# Editing a minibinder against a Clostridium YbjN domain-containing protein

The starting design is a 94-residue minibinder that rests helices 1 and 5 against a YbjN domain-containing protein from an unclassified Clostridium. Every structure and outcome here is computed rather than measured.

Target sequence: MMRNAELFKGYLDKNNLYADTWSEGEKTFFQFQQKLKSGPAGRLLVIFGGDTLVSVYALDYVSLSNTARKDYMYRVLNDLNMKYTYHKFLLDQDNNIMTSSFIPFSNNFSEEVVMELLFGSLNVMEEEYATLMKAMWS

Starting design: SPEENQFNLQLALIAFGLAKLSSEQVESLVRQALTEAGFPPETIEKMMRILKASKDKEEGLRNVARELYREDPDKAFEFLSSVMQRVMEARRRQ

Modelled complex:
């Protein structure tokens, strides 16, 4: 586990927060299970790309089960991406809708940046959940 | 427990989100969230006293949230969800 990931782990421990944690090469992963207010369960994934990158994803909250709407959903996601600066809405290769965000670092890592990305990821998924469901089914 | 961890993560995110709000804004949105979650007036006023007696607004929210969780985890979760939504709205207006 590299320095910035160790710092984030220390922050989690200090706040009595559990994340499922693993490493692949120089990458370290922290995964949280988290529900939206509207009820759907999903997960938040934090990835440390060595000491130079932090990526945050909101995953598994929405699946494109009505695949006839896939082309329309791409247009909706493009509109959302024009609306949000720090968070991208994507359709993954398993037809799950996800958000993605990242911040590069050189020597200025801050746990606050990770918390801001986590806060924003949960927020934009919650705010747009109804939009995505409407696009899929209406 | 997984449920308590979800509560604690949401609480940590909300406490972070409060940093740019005034104490008056936080008091207002906490009262509104307690009302929305359906707590009786006596409980609301008790929680507002805890909030105001705490060292700062972040600690105050943690103290209120944990007191509510100890008594009724489901309603405490409803409270935090309402606070989260209101914090998001308040930050957008700034």
């Amino acid at each position: 586990m590299m320095r910035n990931a160790e710092l984030f782990k220390g922050y989690l421990d200090k706040n009595n927060l559990y994340a499922d944690t693993w490493s692949e090469g120089e990458k370290t992963f922290f995964q949280f299970q988290q529900k939206l207010k509207s009820g759907p369960a999903g997960r938040l994934l934090v990835i440390f790309g060595g000491d130079t990158l932090v990526s945050v994803y909101a995953l598994d909250y929405v699946s494109l089960s009505n695949t006839a709407r896939k082309d329309y959903m791409y247009r909706v996601l493009n509109d959302l991406n024009m609306k949000y600066t720090y968070h991208k809405f994507l359709l993954d290769q398993d037809n799950n809708i996800m958000t993605s965000s990242f911040i590069p670092f050189s020597n200025n890592f801050s746990e606050e940046v990770v918390m801001e990305l986590l806060f924003g990821s949960l927020n934009v998924m919650e705010e747009e959940y109804a939009t995505l469901m409407k696009a899929m089914w209406s | 427990s997984p449920e308590e961890n979800q509560f604690n993560l949401q609480l940590a995110l909300i406490a972070f989100g409060l940093a740019k709000l005034s104490s008056e804004q936080v008091e207002s949105l906490v009262r509104q969230a307690l009302t929305e979650a359906g707590f009786p007036p006596e409980t609301i006023e008790k929680m507002m006293r805890i909030l105001k007696a705490s060292k700062d607004k972040e600690e105050g929210l943690r103290n209120v949230a944990r007191e509510l969780y100890r008594e009724d985890p489901d309603k405490a979760f409803e409270f935090l969800s309402s606070v989260m939504q209101r914090v998001m709205e308040a930050r957008r207006r700034q």

Target residues are always labelled as such; all others belong to the binder. Along helix 1, Asn5 hydrogen-bonds to the backbone of target Tyr18, and Gln6 to target Gln34 and Lys35. Leu9 meets target Leu17 and Phe32, Leu13 sits on a hydrophobic patch of target Met115, Leu118 and Phe119, and Phe16 lies across target Glu112, Met115 and Glu116.

On helix 5, Ser81 touches target Lys37, while Met84, Val87 and Met88 gather around target Phe119. Arg91 and Arg92 form salt bridges with target Glu116 and Glu127, respectively.

## 1. L9I/F16M/G17S/M84L

Under L9I/F16M/G17S/M84L, the predicted affinity moves downward. Ile9 trades target Leu17 for target Gln34, Met16 misses target Glu116, and Leu84 loses target Leu122. Ser17 moves against target Phe119, but thinner hydrophobic coverage may outweigh that gain. The starting sequence remains the working design.

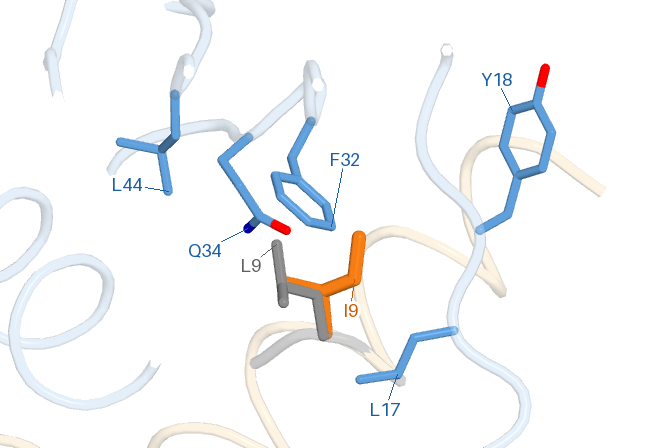
L9I near target Leu17, Phe32 and Gln34, with the old side chain gray, the new one orange and target residues blue. The close-ups each come from a single predicted structure, whose polar contacts are dashed; the text goes by what most predictions agree on, which may be fewer bonds.

## 2. L9F/L13F/S81A/M88H

The likely effect of L9F/L13F/S81A/M88H is that modelled binding gets much weaker. Phe9 lies against target Tyr18 and Phe32, and Phe13 spreads to target Gln34 and Leu122. His88 keeps methionine's neighbors with a more polar side chain. Gln6 loses its hydrogen bond to target Lys35, perhaps because the added bulk shifts helix 1.

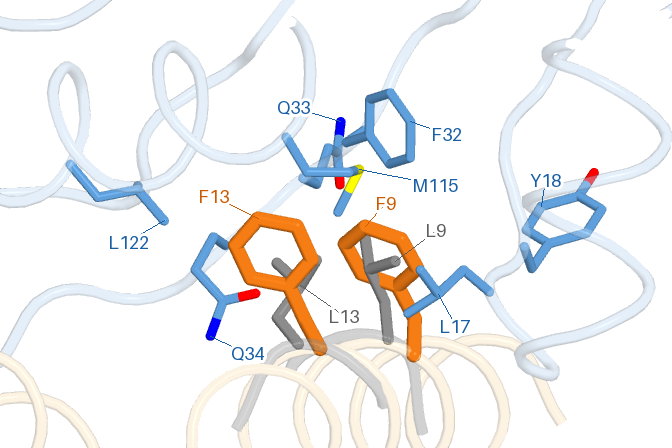
L13F and L9F near target Tyr18, Phe32 and Met115, with the old binder laid onto the new pose.

## 3. A12G/L13I/F16E/M88Q

The A12G/L13I/F16E/M88Q variant is predicted to bind far less tightly than the working design. Glu16 hydrogen-bonds to target Tyr11 but leaves target Glu112 and Glu116, which may repel it. Gln88 loses target Phe119, although Ile13 adds target Leu122. Glycine at 12 could also loosen the helix.

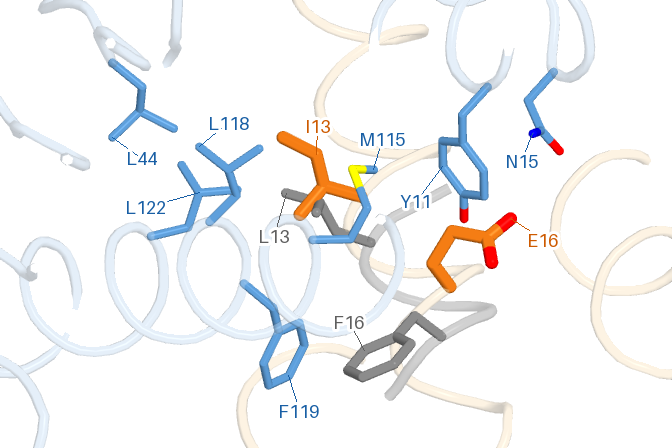
L13I and F16E with target Tyr11, Met115, Phe119 and Leu122.

## 4. A12F/T35I

A12F/T35I — predicted call: better. Ala12 only grazes target Leu17 and Met115, whereas Phe12 settles against both and reaches target Tyr11 and Asn15. The ring plausibly fills an underused hollow, although Asn5 and Gln6 lose hydrogen bonds. Position 35 has no lasting target contact either way, but its contribution is not tested separately. Both edits enter the working design.

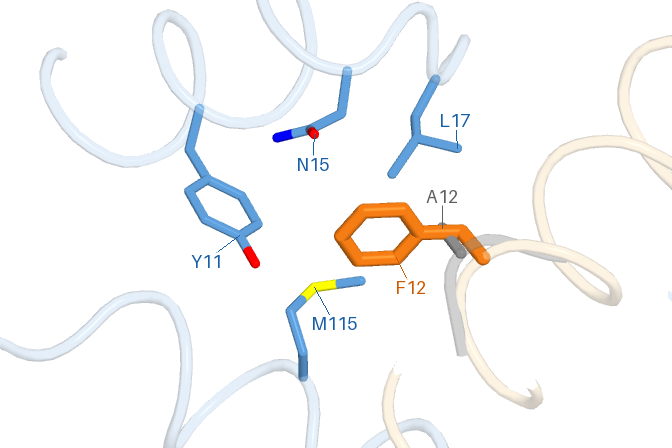
A12F among target Tyr11, Asn15, Leu17 and Met115.

## 5. L13F/M84S

There is reason to expect that L13F/M84S makes binding weaker. Phe13 adds target Met115 and Leu118 to its neighbors, but Ser84 hardly reaches the surface that methionine covers at target Phe119 and Leu122. Lost hydrophobic burial and crowding by the ring are both possible causes.

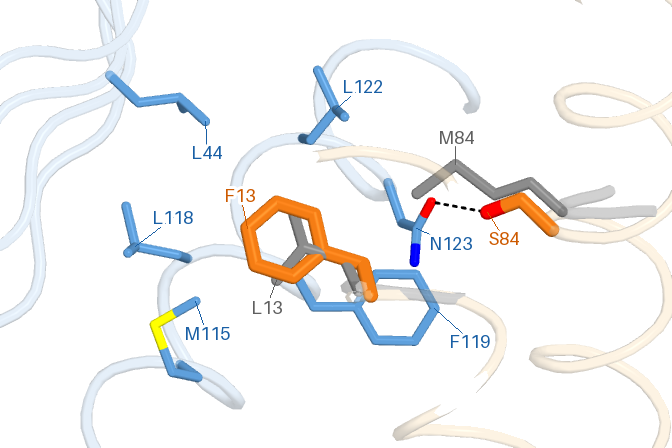
L13F and M84S beside target Met115, Leu118, Phe119 and Leu122.

## 6. N5V/Q6R

The modelled interface after N5V/Q6R is plausibly less stable. Val5 stays on target Tyr18, and Arg6 keeps target Gln33 while adding a hydrogen bond from its backbone to target Gln34. Gln85 loses its hydrogen bond to target Lys37, but these mixed changes do not clearly explain the decline.

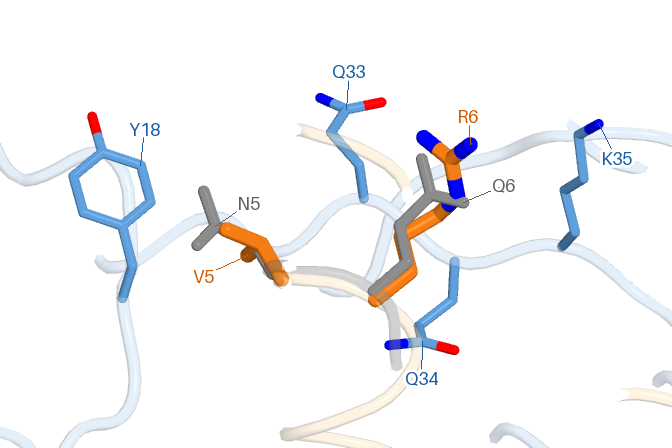
Q6R and N5V near target Tyr18, Gln33 and Gln34.

## 7. G17F/S82W

Under G17F/S82W, the computed affinity moves downward. Phe17 reaches target Glu116 and Phe119, where glycine offers almost nothing, while Trp82 only skims target Lys37, as serine does. The contacts do not account for the drop, though a large ring left mostly unburied may be a liability.

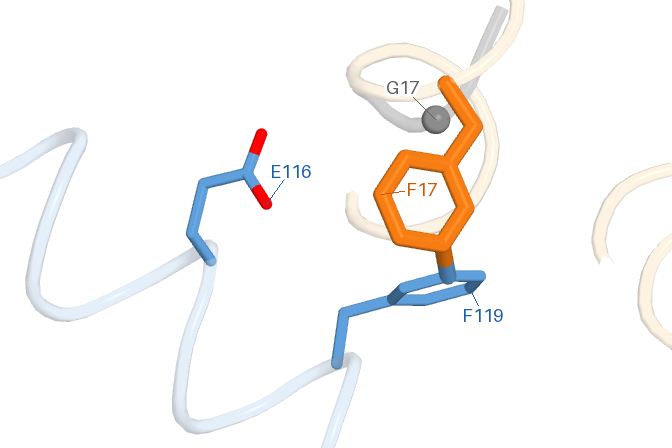
G17F beside target Glu116 and Phe119.

## 8. I14L/R91E

The expected effect of I14L/R91E is that binding gets neither stronger nor weaker. Glu91 gives up the salt bridge to target Glu116, and Leu14 just brushes target Phe119. Either the bridge matters little, or new hydrogen bonds from Gln6 and Gln10 compensate. Neither edit is kept.

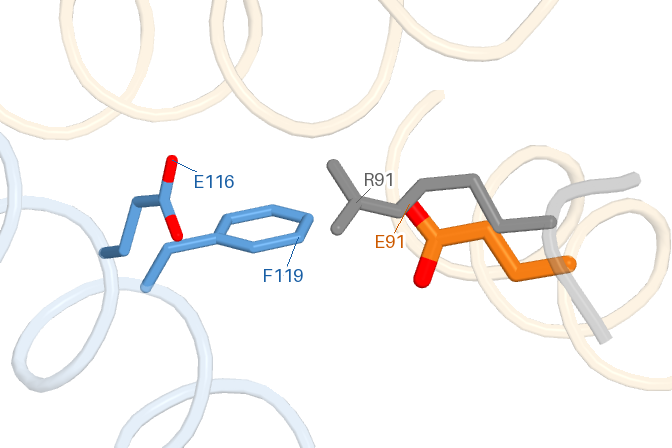
R91E near target Glu116 and Phe119.

## 9. L13I/M88L

The modelled L13I/M88L complex holds together far less tightly than that of the working design. Ile13 extends beyond target Phe119 to target Met115, Leu118 and Leu122, and Leu88 keeps target Asn123. Met84 leaves target Phe119, but the contacts offer little reason for so large a loss.

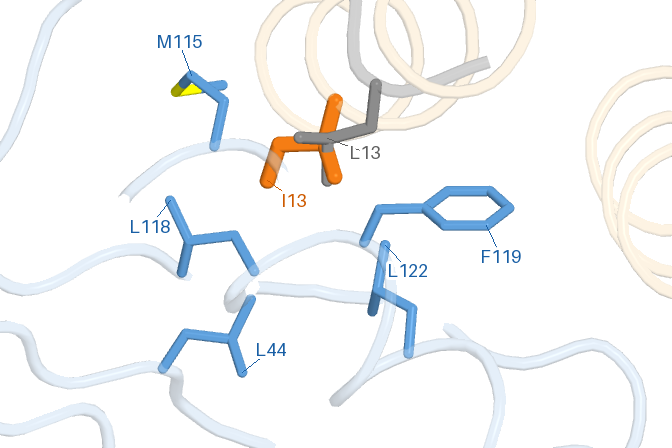
L13I among target Met115, Leu118, Phe119 and Leu122.

## 10. Q6E/F12G/I14L/L18I

Q6E/F12G/I14L/L18I — predicted call: much worse. Gly12 vacates the hollow formed by target Tyr11, Asn15, Leu17 and Met115. Glu6 stays beside target Gln33, and positions 14 and 18 remain off the interface. This fits a useful role for the Phe12 ring, without isolating it.

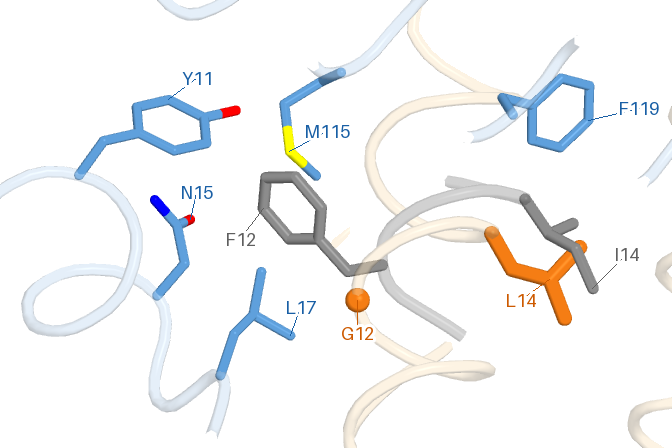
F12G and I14L with target Tyr11, Leu17, Met115 and Phe119.

## 11. N8P/F16M/M88L/R91E

There is reason to expect that N8P/F16M/M88L/R91E makes binding far weaker. The binder cannot be placed reliably, so its new contacts are unknown. Proline may disrupt helix 1, while the other edits replace side chains that meet target Glu112, Glu116 and Asn123.

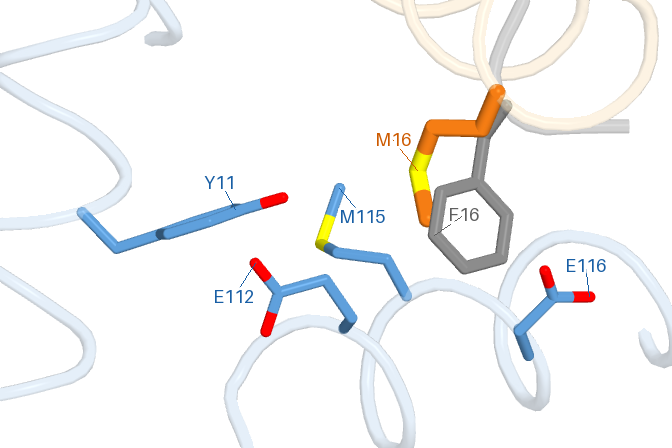
F16M with target Tyr11, Glu112, Met115 and Glu116.

## 12. L9F/Q85V

After L9F/Q85V, the interface is predicted to be much more stable. Leu9 touches only target Phe32, whereas Phe9 also reaches target Leu44 and Leu118. Val85 loses glutamine's hydrogen bond to target Lys37 but rests against that residue and target Glu126. Gln6 and Gln10 gain hydrogen bonds to the target backbone. Both edits join the working design.

L9F also appears in variant 2, where the ring misses these leucines. Its value may therefore depend on the surrounding residues, and Val85 may share the credit here.

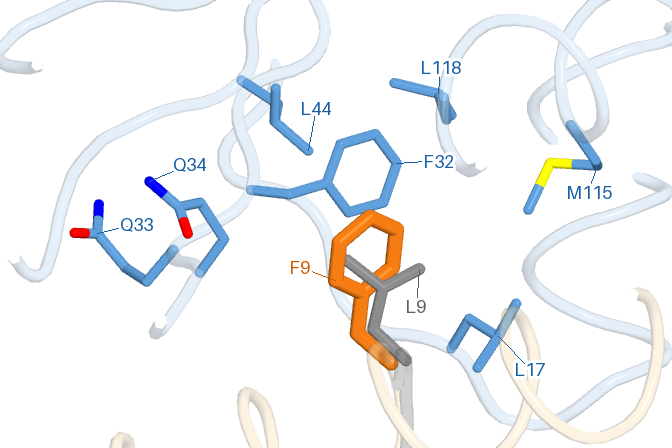
L9F among target Phe32, Leu44 and Leu118.

## 13. F9I/I14F/F16L/S82Y

Under F9I/I14F/F16L/S82Y, the predicted affinity moves sharply downward. Ile9 falls short of target Leu44 and Leu118, and Leu16 retains only target Met115. Phe14 gains target Phe119 and Leu122, and Tyr82 leans on target Lys37. These new rings apparently cannot stand in for those removed.

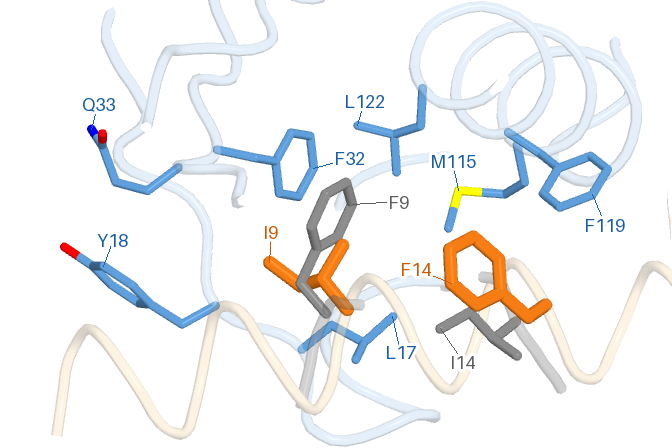
F9I and I14F near target Leu17, Phe32, Phe119 and Leu122.

## 14. N8A/F16N/E36Q/R92W

The likely effect of N8A/F16N/E36Q/R92W is much weaker computed binding. Asn16 uncovers target Glu112, Met115 and Glu116, while Gln36 and Trp92 forfeit salt bridges to target Lys37 and Glu127, respectively. Position 8 stays marginal. Lost surface coverage and lost charge pairing could both contribute.

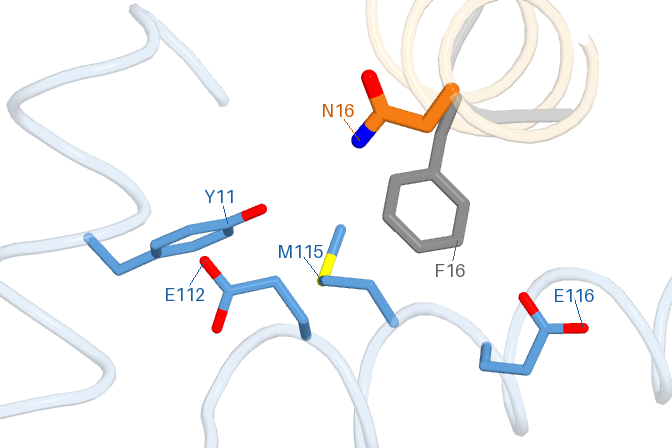
F16N beside target Tyr11, Glu112, Met115 and Glu116.

## 15. N5Y/Q6E/Q10H/F77D

The N5Y/Q6E/Q10H/F77D variant is expected to bind far less tightly than the working design. Glu6 and His10 lose the glutamines' hydrogen bonds to the backbone of target Gln34 and Lys35, although the His10 backbone bonds to target Gln34. Tyr5 keeps target Tyr18, and Asp77 leaves target Lys35. Phe9 and Leu13 both lose target Leu118, suggesting that helix 1 sits less snugly.

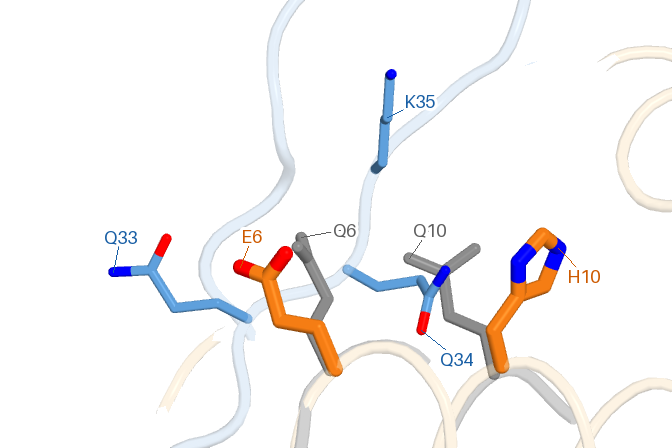
Q6E and Q10H along target Gln33, Gln34 and Lys35.

## 16. P2R/L13V/F77N/R92K

P2R/L13V/F77N/R92K — predicted call: better. Arg2 hydrogen-bonds to target Gln33, where proline makes no lasting contact. The smaller Val13 gives up target Leu118 but keeps target Met115, Phe119 and Leu122. Lys92 preserves the salt bridge to target Glu127, and Asn77 largely withdraws from target Lys35. The new polar contact or an easier fit at 13 might help, but neither is isolated. All four edits enter the working design.

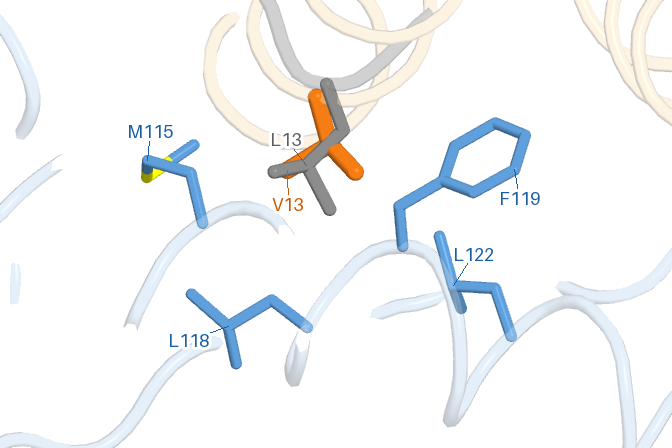
L13V against target Met115, Leu118, Phe119 and Leu122.

## 17. F9Q/M88I

There is reason to expect that F9Q/M88I weakens binding. Gln9 hydrogen-bonds to the backbone of target Tyr18 and Gln33 but abandons target Leu44 and Leu118, possibly a poor exchange for a buried ring. Ile88 trades target Leu122 for target Glu127, and Arg2 detaches from target Gln33.

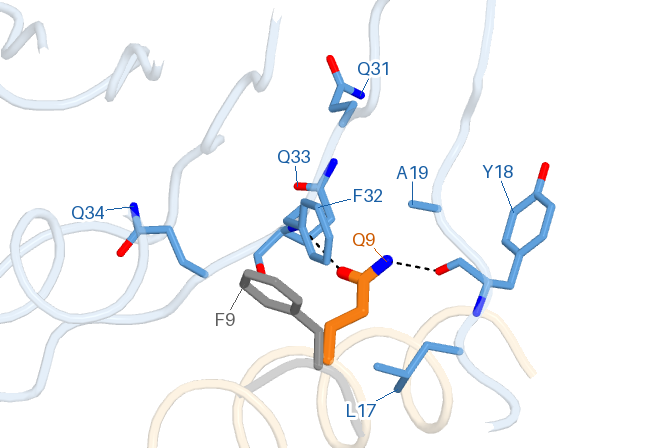
F9Q near target Tyr18, Phe32 and Gln33.

## 18. E58L/M88I

The modelled interface after E58L/M88I is plausibly less stable. Position 58 stays away from the target, and Ile88 again exchanges target Leu122 for target Glu127. Long, flexible methionine may reach that leucine more easily than a branched side chain, though an indirect effect of E58L remains possible.

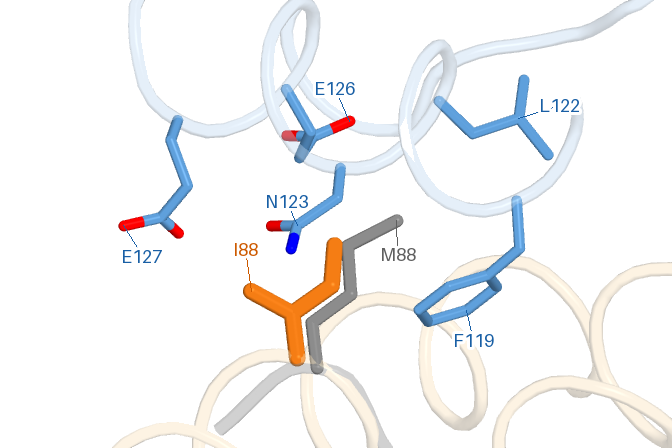
M88I beside target Leu122, Asn123, Glu126 and Glu127.

## 19. R2L/F12D/S81D/S82D

Under R2L/F12D/S81D/S82D, the predicted affinity falls steeply. No dependable bound arrangement emerges, so only the old contacts offer clues. Leu2 cannot make arginine's hydrogen bond to target Gln33, and Asp12 puts a charge where a ring meets target Leu17 and Met115. Any attraction of Asp81 and Asp82 to target Lys37 appears insufficient. The edits are dropped.

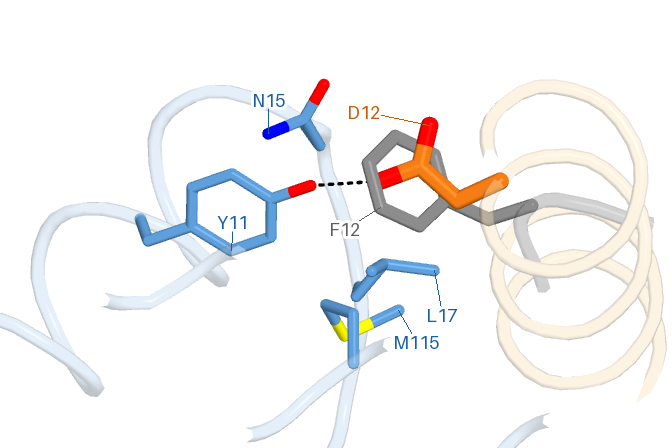
F12D with target Tyr11, Asn15, Leu17 and Met115.

## The final design and what the predictions favor

Variant 16 is the best design overall, carrying P2R/L9F/A12F/L13V/T35I/F77N/Q85V/R92K. It is predicted to bind far better than the start, and its interface is modelled with confidence.

Final design: SREENQFNFQLFVIAFGLAKLSSEQVESLVRQALIEAGFPPETIEKMMRILKASKDKEEGLRNVARELYREDPDKANEFLSSVMVRVMEARKRQ

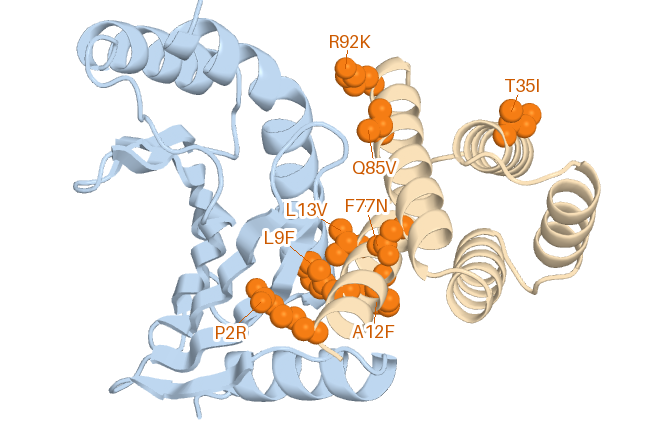
The whole final complex, with the target pale blue, the binder pale orange and side chains that differ from the start as orange spheres.

Every variant combines edits, so preferences at single positions are inferences. The predictions favor an aromatic stripe along helix 1: Phe9 reaching target Phe32, Leu44 and Leu118, Phe12 filling the hollow by target Tyr11 and Leu17, and Phe16 covering target Met115 and its neighboring glutamates. Position 13 accommodates valine or leucine, whereas phenylalanine and isoleucine appear only in losing variants despite touching more of the target.

On helix 5, the favored surface keeps flexible methionines at 84 and 88 and compact valines at 85 and 87. Polar residues line the edges: Arg2, Gln6 and Gln10 follow target Gln33 to Lys35, Glu36 pairs with target Lys37, and a positive charge at 92 pairs with target Glu127. The Arg91 salt bridge appears more dispensable.

The predictions argue against small or polar replacements for the rings at 9, 12 and 16, against introducing proline or glycine within helix 1, and against adding bulky rings at marginal positions such as 17 and 82. They favor side chains that fit the target's hydrophobic recesses over those that simply add contact.